# Design review: a minibinder for a bacterial alpha/beta hydrolase fold protein

The target was a bacterial alpha/beta hydrolase fold-3 domain-containing protein.

Target sequence: MLAQGLKPARIAVAGDSAGGGLTVATLVAIRDAKLPLPGAGACLSPWVDLEGIGESMTTKADVDPIVQKAGLLQMAAAYLGGKAPRTPLAAPLYADLSGLPPLLILLIQVGTAETLLDDASRLAERARKAGVTVSYEPWESMIHVWHLFAPMLDEGQQAIDHIGDFVRKQAA

Starting binder: FFSFFLIIKKGDDLYPFDFNDYGKNYALYLNATDVDLDDFDLDDDTRALIDIARRLHDHFHHHHHHHHH

Computed backbone of the complex, before any changes:
């Protein structure tokens, strides 16, 4: 009955691109520290595979104006600093996602015109197989982090509104 | 390059990120890990998880930021 400070269930962790990867890595690190999990996570156009081996890296290369495999591999090498490319907290696609349920619900948003489409789809599949409840939202014809264009693109603001609605519903 | 942020729900309000404004507020909070935690009454577990989030964000920036300028 005693009211205390804001609890982890009132928190959502969110990020786009590499920050989407950091969202998953942070959730895994919180679990590994044996802390209560945040109430929600949101990954916006997440980058979670530092090897760039998702099929969409090839099949969406001609429609993605921002993210290409060669550039991603350069950034991955800088980030890894010599670590193995499948190190779980660096490449969260390969993290053990078990033990994140039942409190955590993960929103994953991605545009279908992104080379990172299959980073998001593979993350959603692995999270669901680990028992995580996932709301997976592929947005037709949207490009990498289209949220940034919300001042001039209705779908940008709509995706942002979806995130706000999701957090209000899922966080305690 | 990317955003990574923490959202605190207090009632129906979300802090520091206000999703009711267009992408302007989203761009303003690109580094939401800079939120002043002293403005919130946080329990110890919440402080600990936020510290984890900040350490991982800072580790990423040490490997990426120092190589670019």
């Amino acid at each position: 009955m005693l009211a205390q400070g804001l609890k982890p269930a009132r928190i959502a962790v969110a990020g786009d691109s590499a920050g989407g990867g950091l969202t998953v890595a942070t959730l895994v690190a919180i679990r590994d520290a044996k802390l209560p999990l945040p109430g929600a996570g949101a990954c916006l156009s997440p980058w979670v595979d530092l090897e760039g081996i998702g099929e969409s890296m090839t099949t969406k290369a001609d429609v993605d104006p921002i993210v290409q495999k060669a550039g991603l591999l350069q950034m991955a090498a800088a980030y890894l600093g010599g670590k193995a490319p499948r190190t779980p907290l660096a490449a969260p696609l390969y993290a053990d996602l078990s033990g994140l349920p039942p409190l955590l619900i993960l929103l994953i948003q991605v545009g279908t015109a992104e080379t990172l489409l299959d980073d998001a789809s593979r993350l959603a599949e692995r999270a669901r197989k680990a028992g995580v409840t996932v709301s997976y939202e592929p947005w037709e014809s949207m490009i990498h982090v289209w949220h940034l264009f919300a001042p001039m693109l209705d779908e940008g603001q709509q995706a942002i509104d979806h995130i706000g609605d999701f957090v209000r519903k899922q966080a305690a | 390059f990317f955003s990574f942020f923490l959202i605190i729900k207090k009632g129906d309000d979300l802090y520091p990120f206000d999703f009711n404004d267009y992408g302007k507020n989203y761009a303003l909070y690109l580094n939401a890990t800079d939120v002043d935690l002293d403005d919130f009454d946080l329990d110890d577990d919440t402080r600990a998880l936020i510290d984890i989030a900040r350490r991982l964000h800072d580790h990423f920036h040490h490997h990426h930021h120092h190589h670019h300028h």

All structures and rankings described here were computed, and none was measured experimentally.

## 1. Aspartate 21 to glycine

The binder's loop residue Asp21, which only grazed target Gln157, became glycine. The variant ranked far higher and became the working design. Gly21 made no lasting target contact, but packing shifted along the binder's first strand, where Phe4 gained target Thr23. Glycine may have relaxed the loop, though the contacts did not explain so large a gain.

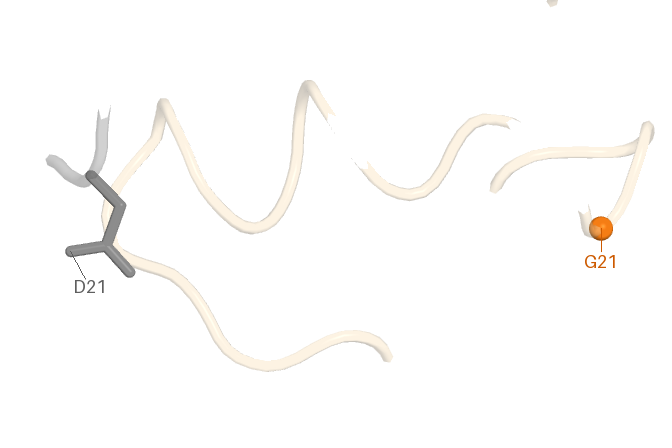
Aspartate 21 to glycine, overlaid on the new pose (old gray, new orange), with no target residue (blue elsewhere) near enough to draw. These views use one predicted model apiece and draw its polar contacts as dashes; the text goes by what most predictions agree on, which may be fewer bonds.

## 2. Aspartate 43 to asparagine, histidine 64 to alanine

Binder Asp43 formed a salt bridge with target Lys7, and His64 brushed target Met75. Replacing both left the ranking essentially unchanged. Ala64 had no stable contact, while Asn43 lost the bridge but kept the backbone hydrogen bond to target Leu6, suggesting that the charge was dispensable.

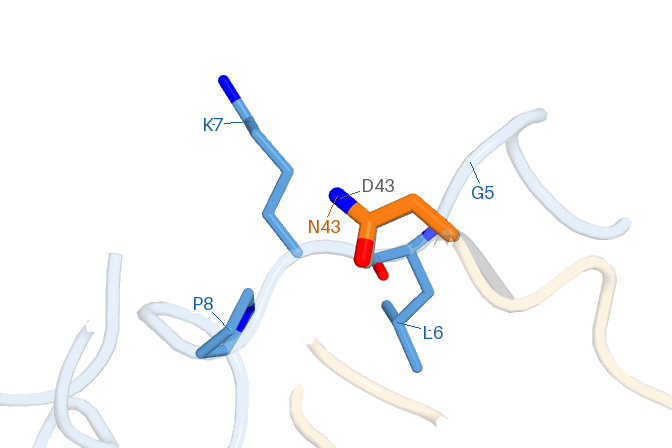
Aspartate 43 to asparagine, beside target Gly5 through Pro8.

## 3. Leucine 30 to isoleucine, alanine 53 to leucine

In the binder's helices, Leu30 rested on target Ile160 and Ala53 just reached target Thr26. The calculation strongly disfavored this pair. Ile30 kept its partner, and Leu53 met target Val13 and Thr26, while binder Phe4 lost target Gly19 and Thr23. Leu53 may have crowded Phe4, or beta-branched Ile30 may have strained its helix.

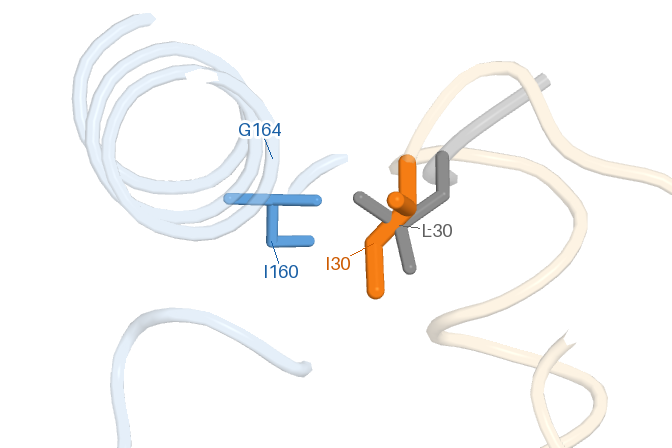
Leucine 30 to isoleucine, with target Ile160 and Gly164.

## 4. Tyrosine 29 to aspartate, phenylalanine 40 to leucine

Tyr29, in the binder's first helix, covered target Ala150, Pro151 and Ile160; loop residue Phe40 skimmed target Leu6. The predicted effect was neutral. Asp29 held no persistent contact and Leu40 stayed marginal. New packing between binder Leu28 and target Ile163 possibly compensated.

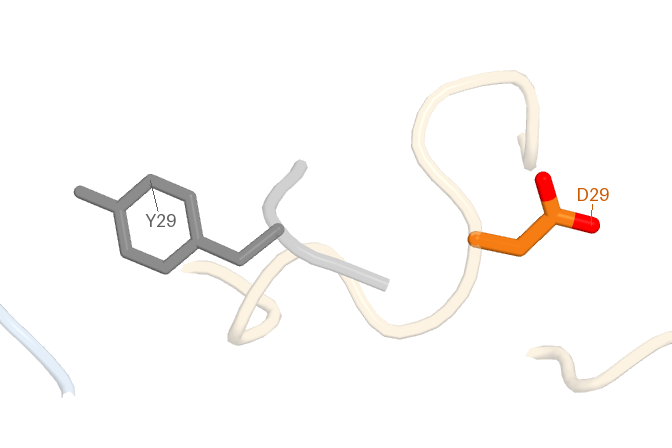
Tyrosine 29 to aspartate, overlaid on the new pose, with no target residue in drawing range.

## 5. Tyrosine 29 to arginine

Binder Tyr29, whose backbone also hydrogen-bonded to target Gln157, next became arginine. The ranking held level. Arg29 preserved that bond and the packing, its long aliphatic stem probably standing in for the ring.

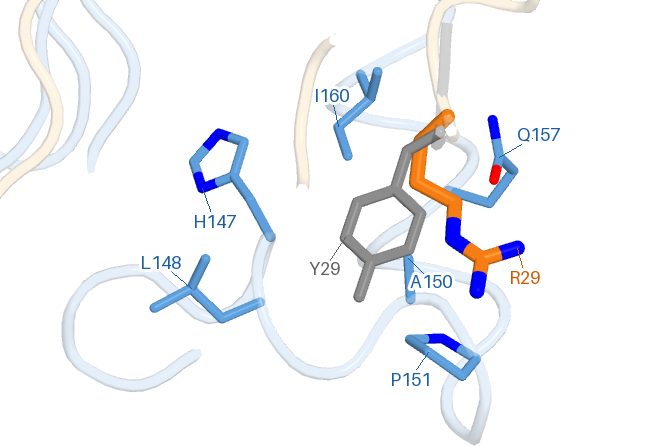
Tyrosine 29 to arginine, near target Ala150, Pro151, Gln157 and Ile160.

## 6. Phenylalanine 40 to leucine

Binder Phe40, in faint contact with target Leu6, was now replaced alone. The calculation showed no preference. Leucine touched just as lightly, consistent with a peripheral position.

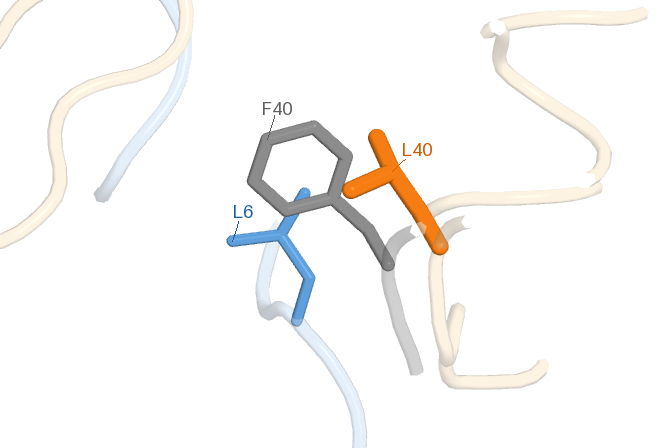
Phenylalanine 40 to leucine, beside target Leu6.

## 7. Histidines 57 and 64 to phenylalanine

On the binder's second helix, His57 and His64 grazed target Leu22 and Met75, respectively. This variant ranked alongside the working design. Phe57 remained marginal, whereas Phe64 nestled against target Trp47, Met75 and Tyr79. Extra packing near the helix end apparently added little.

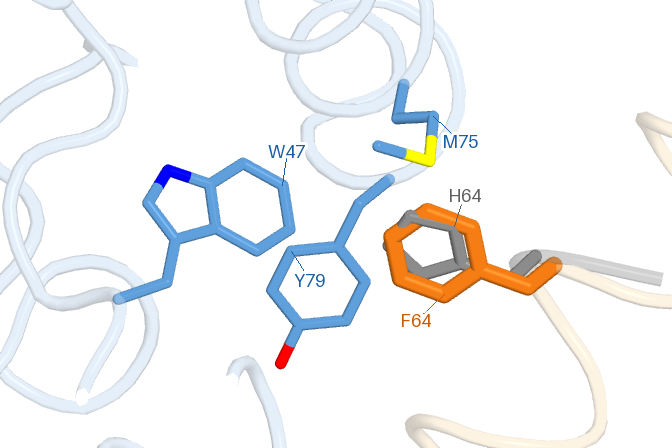
Histidine 64 to phenylalanine, with target Trp47, Met75 and Tyr79.

## 8. Isoleucine 52 to valine

Ile52, on the same binder helix, lay against target Ala29 and Ile30. Shortening it made no appreciable difference to the prediction. Valine reached both residues, so the extra carbon seemed unnecessary.

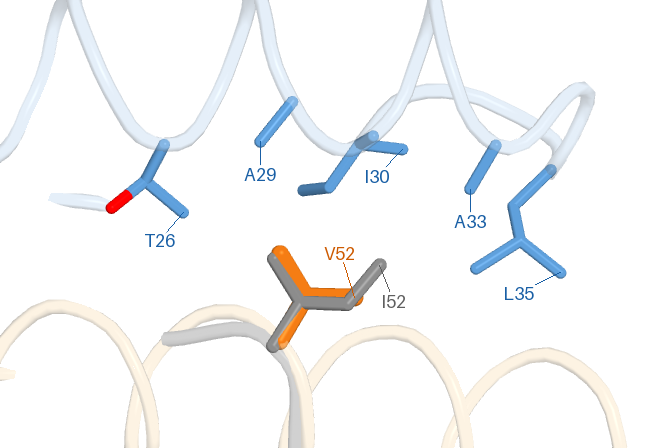
Isoleucine 52 to valine, facing target Ala29 and Ile30.

## 9. Phenylalanine 5 to lysine, leucine 14 to arginine

In the binder's strands, Phe5 covered target Ala14 and Gly15, and Leu14 contacted target Gly164, Val167 and Arg168. The predicted effect was strongly negative. Lys5 kept its backbone pairing but lost the packing, and Arg14 brought positive charge close to target Arg168. Binder Lys9 also lost its hydrogen bonds to target Arg168 and Ala171. Lost hydrophobic contact and charge repulsion were both plausible causes.

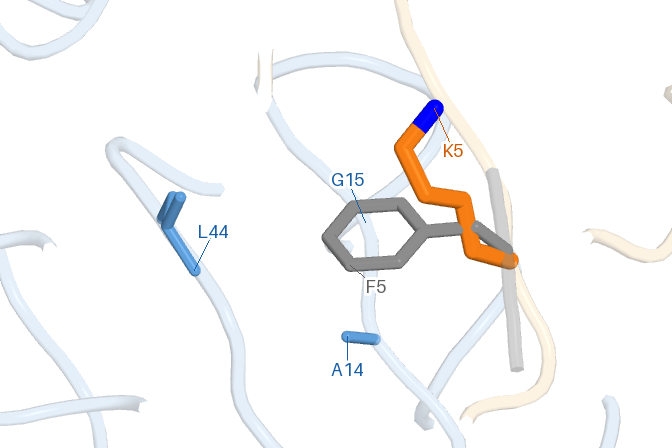
Phenylalanine 5 to lysine, with target Ala14, Gly15 and Leu44.

## 10. Tyrosine 29 to methionine

Methionine replaced binder Tyr29 over target Ala150, Pro151 and Ile160. The variant ranked about equally. Met29 retained those contacts and added target Leu148, again suggesting a permissive site.

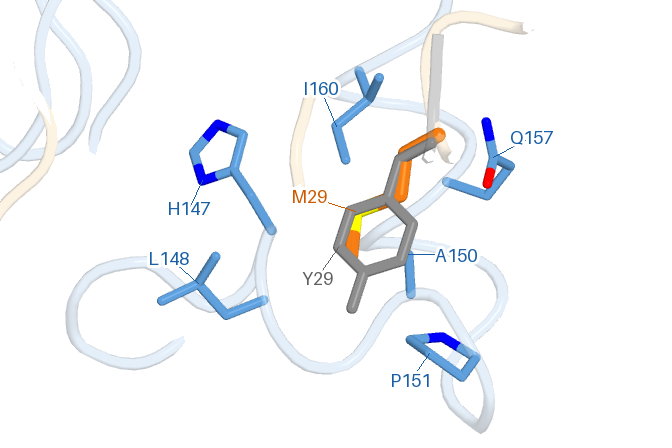
Tyrosine 29 to methionine, near target Leu148, Ala150, Pro151 and Ile160.

## 11. Phenylalanine 4 to leucine

Phe4, on the binder's first strand, sat among target Val13, Gly19, Leu22, Thr23 and Thr26. Leucine was neither favored nor disfavored. It retained only target Leu22, implying that the ring's wider reach was not essential.

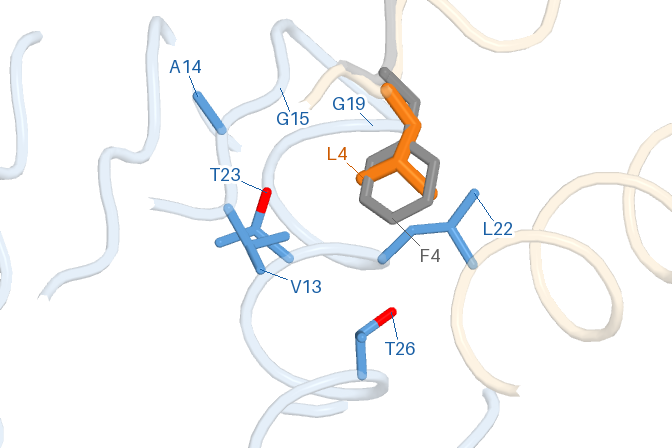
Phenylalanine 4 to leucine, among target Val13, Gly19, Leu22, Thr23 and Thr26.

## 12. Leucine 6 to valine

The binder's Leu6 contacted target Ile11 and Val13. With valine, the ranking stayed much the same. Val6 kept only target Ile11, which binder Ile8 now also touched; valine's preference for strands may have offset its shorter reach.

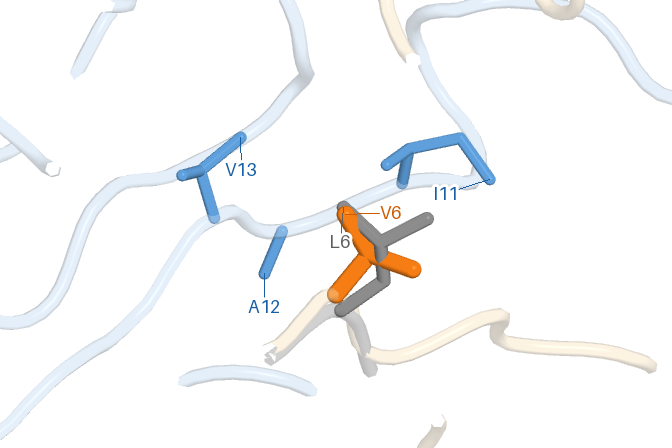
Leucine 6 to valine, alongside target Ile11, Ala12 and Val13.

## 13. Phenylalanine 4 to isoleucine, alanine 48 to glycine

Binder Phe4 occupied the patch around target Leu22, and Ala48, in the second helix, met target Leu35. The double substitution ranked lower. Ile4 kept target Gly19 and Leu22, Gly48 hardly reached its partner, and binder Phe2 shifted toward target Asp16. Since leucine had been tolerated at position 4, helix loosening by glycine was a reasonable suspect, although isoleucine's shape could also have mattered.

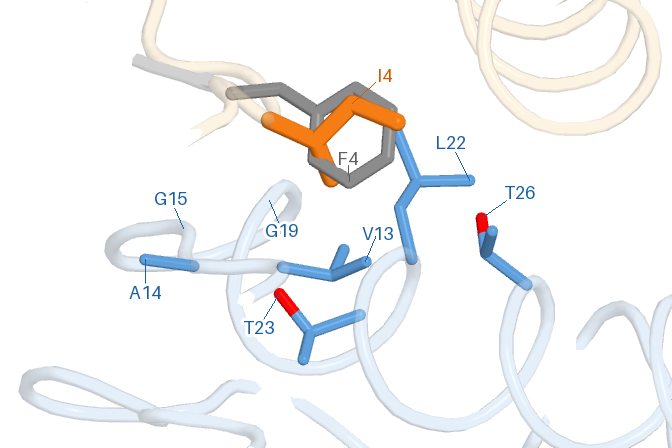
Phenylalanine 4 to isoleucine, with target Val13, Gly19, Leu22 and Thr26.

## 14. Aspartate 12 to tyrosine, leucine 49 to tyrosine

The binder's loop residue Asp12 hydrogen-bonded through its backbone to target Arg168, while helical Leu49 fitted among target Pro8, Ile30 and Pro38. The variant ranked far lower. Both tyrosines kept these contacts and added others, including a hydrogen bond from Tyr49 to the backbone of target Pro8. Local contacts therefore did not explain the drop, though a bulky, polar ring may have suited that nonpolar pocket poorly.

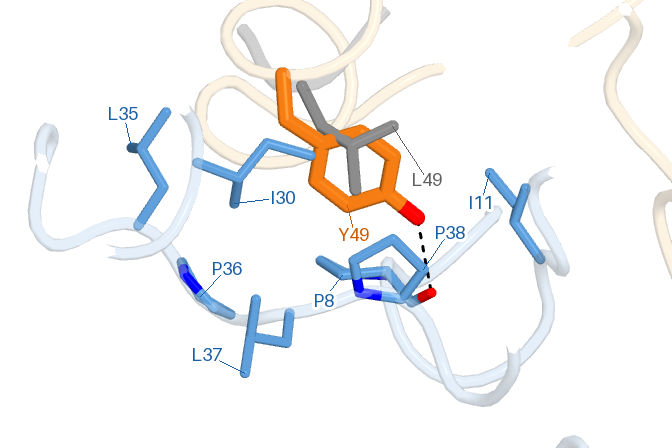
Leucine 49 to tyrosine, among target Pro8, Ile11, Ile30 and Pro38.

## 15. Tyrosine 26 to isoleucine, leucine 56 to arginine

Tyr26, in the binder's first helix, hydrogen-bonded to target Asp16 and contacted target Leu44, His147, Leu148 and Ile160. Leu56, in the second, lay on target Ala25 and Thr26. The calculation favored this variant, which became the working design.

Ile26 traded the hydrogen bond for packing against target Asp16, which gained a hydrogen bond from binder Ser3. Arg56 kept target Thr26 and extended to target Leu89, bonding to its backbone. A compact hydrophobe at 26, a long hydrogen-bond donor at 56, or both could have been responsible.

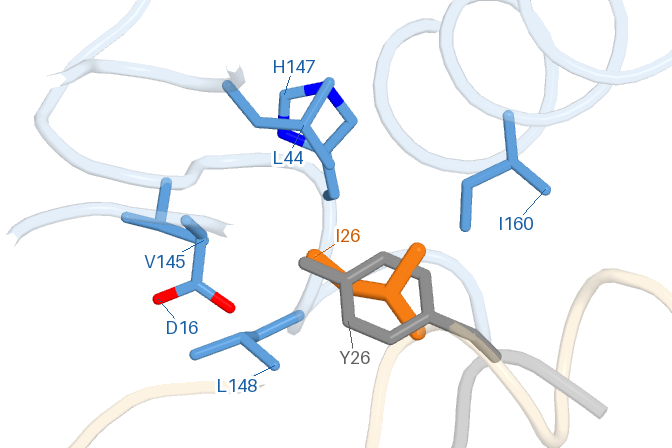
Tyrosine 26 to isoleucine, with target Asp16, Leu44, His147 and Ile160.

## 16. Lysine 9 to asparagine

Lys9, on the binder's first strand, paired with target Arg10 and hydrogen-bonded to the backbones of target Arg168 and Ala171. The predicted effect was negligible, and lysine was retained. Asn9 kept the pairing and the Ala171 bond, while a new salt bridge from binder Asp13 to target Arg168 perhaps covered the loss.

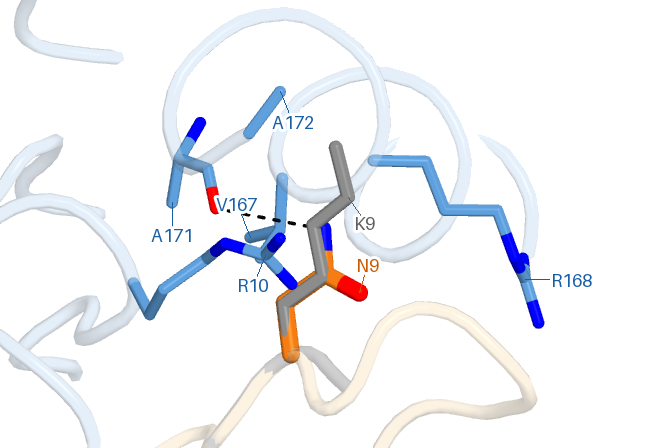
Lysine 9 to asparagine, near target Arg10, Arg168 and Ala171.

## Final design and predicted preferences

Variant 15 was the best overall and ranked far above the start. It carried aspartate 21 to glycine, tyrosine 26 to isoleucine and leucine 56 to arginine.

Final binder: FFSFFLIIKKGDDLYPFDFNGYGKNIALYLNATDVDLDDFDLDDDTRALIDIARRRHDHFHHHHHHHHH

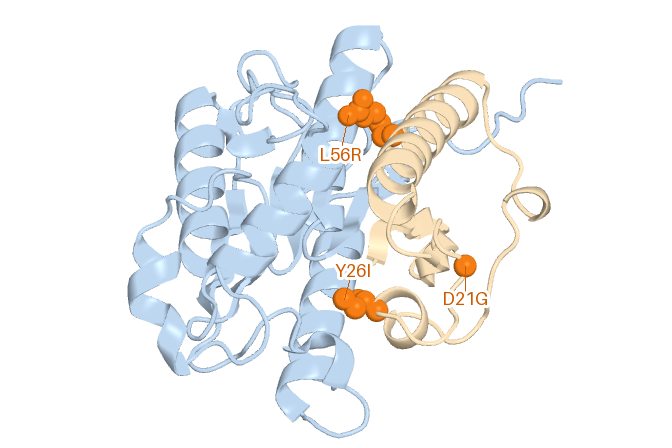
The final complex, with the target pale blue, the binder pale orange and the substituted side chains as orange spheres.

The predictions favored a largely hydrophobic binder strand, Ser3 to Lys9, paired with the target backbone from Arg10 to Asp16. Binder Phe5, Leu14 and Leu30 supplied nonpolar packing, loop residues 41 and 43 held the backbone of target Leu6, and binder Ala48, Leu49 and Ile52 covered the patch around target Ile30. The calculation preferred glycine at binder position 21, and isoleucine at 26 together with arginine at 56.

Smaller hydrophobes were tolerated at binder positions 4, 6, 40 and 52, and varied chemistry at 29 and 64; extra contacts alone did not ensure a higher rank. The disfavored substitutions were tested only in pairs, so the predictions argued against these combinations: positive charges at 5 and 14, isoleucine at 30 with leucine at 53, tyrosines at 12 and 49, and, less strongly, isoleucine at 4 with glycine at 48.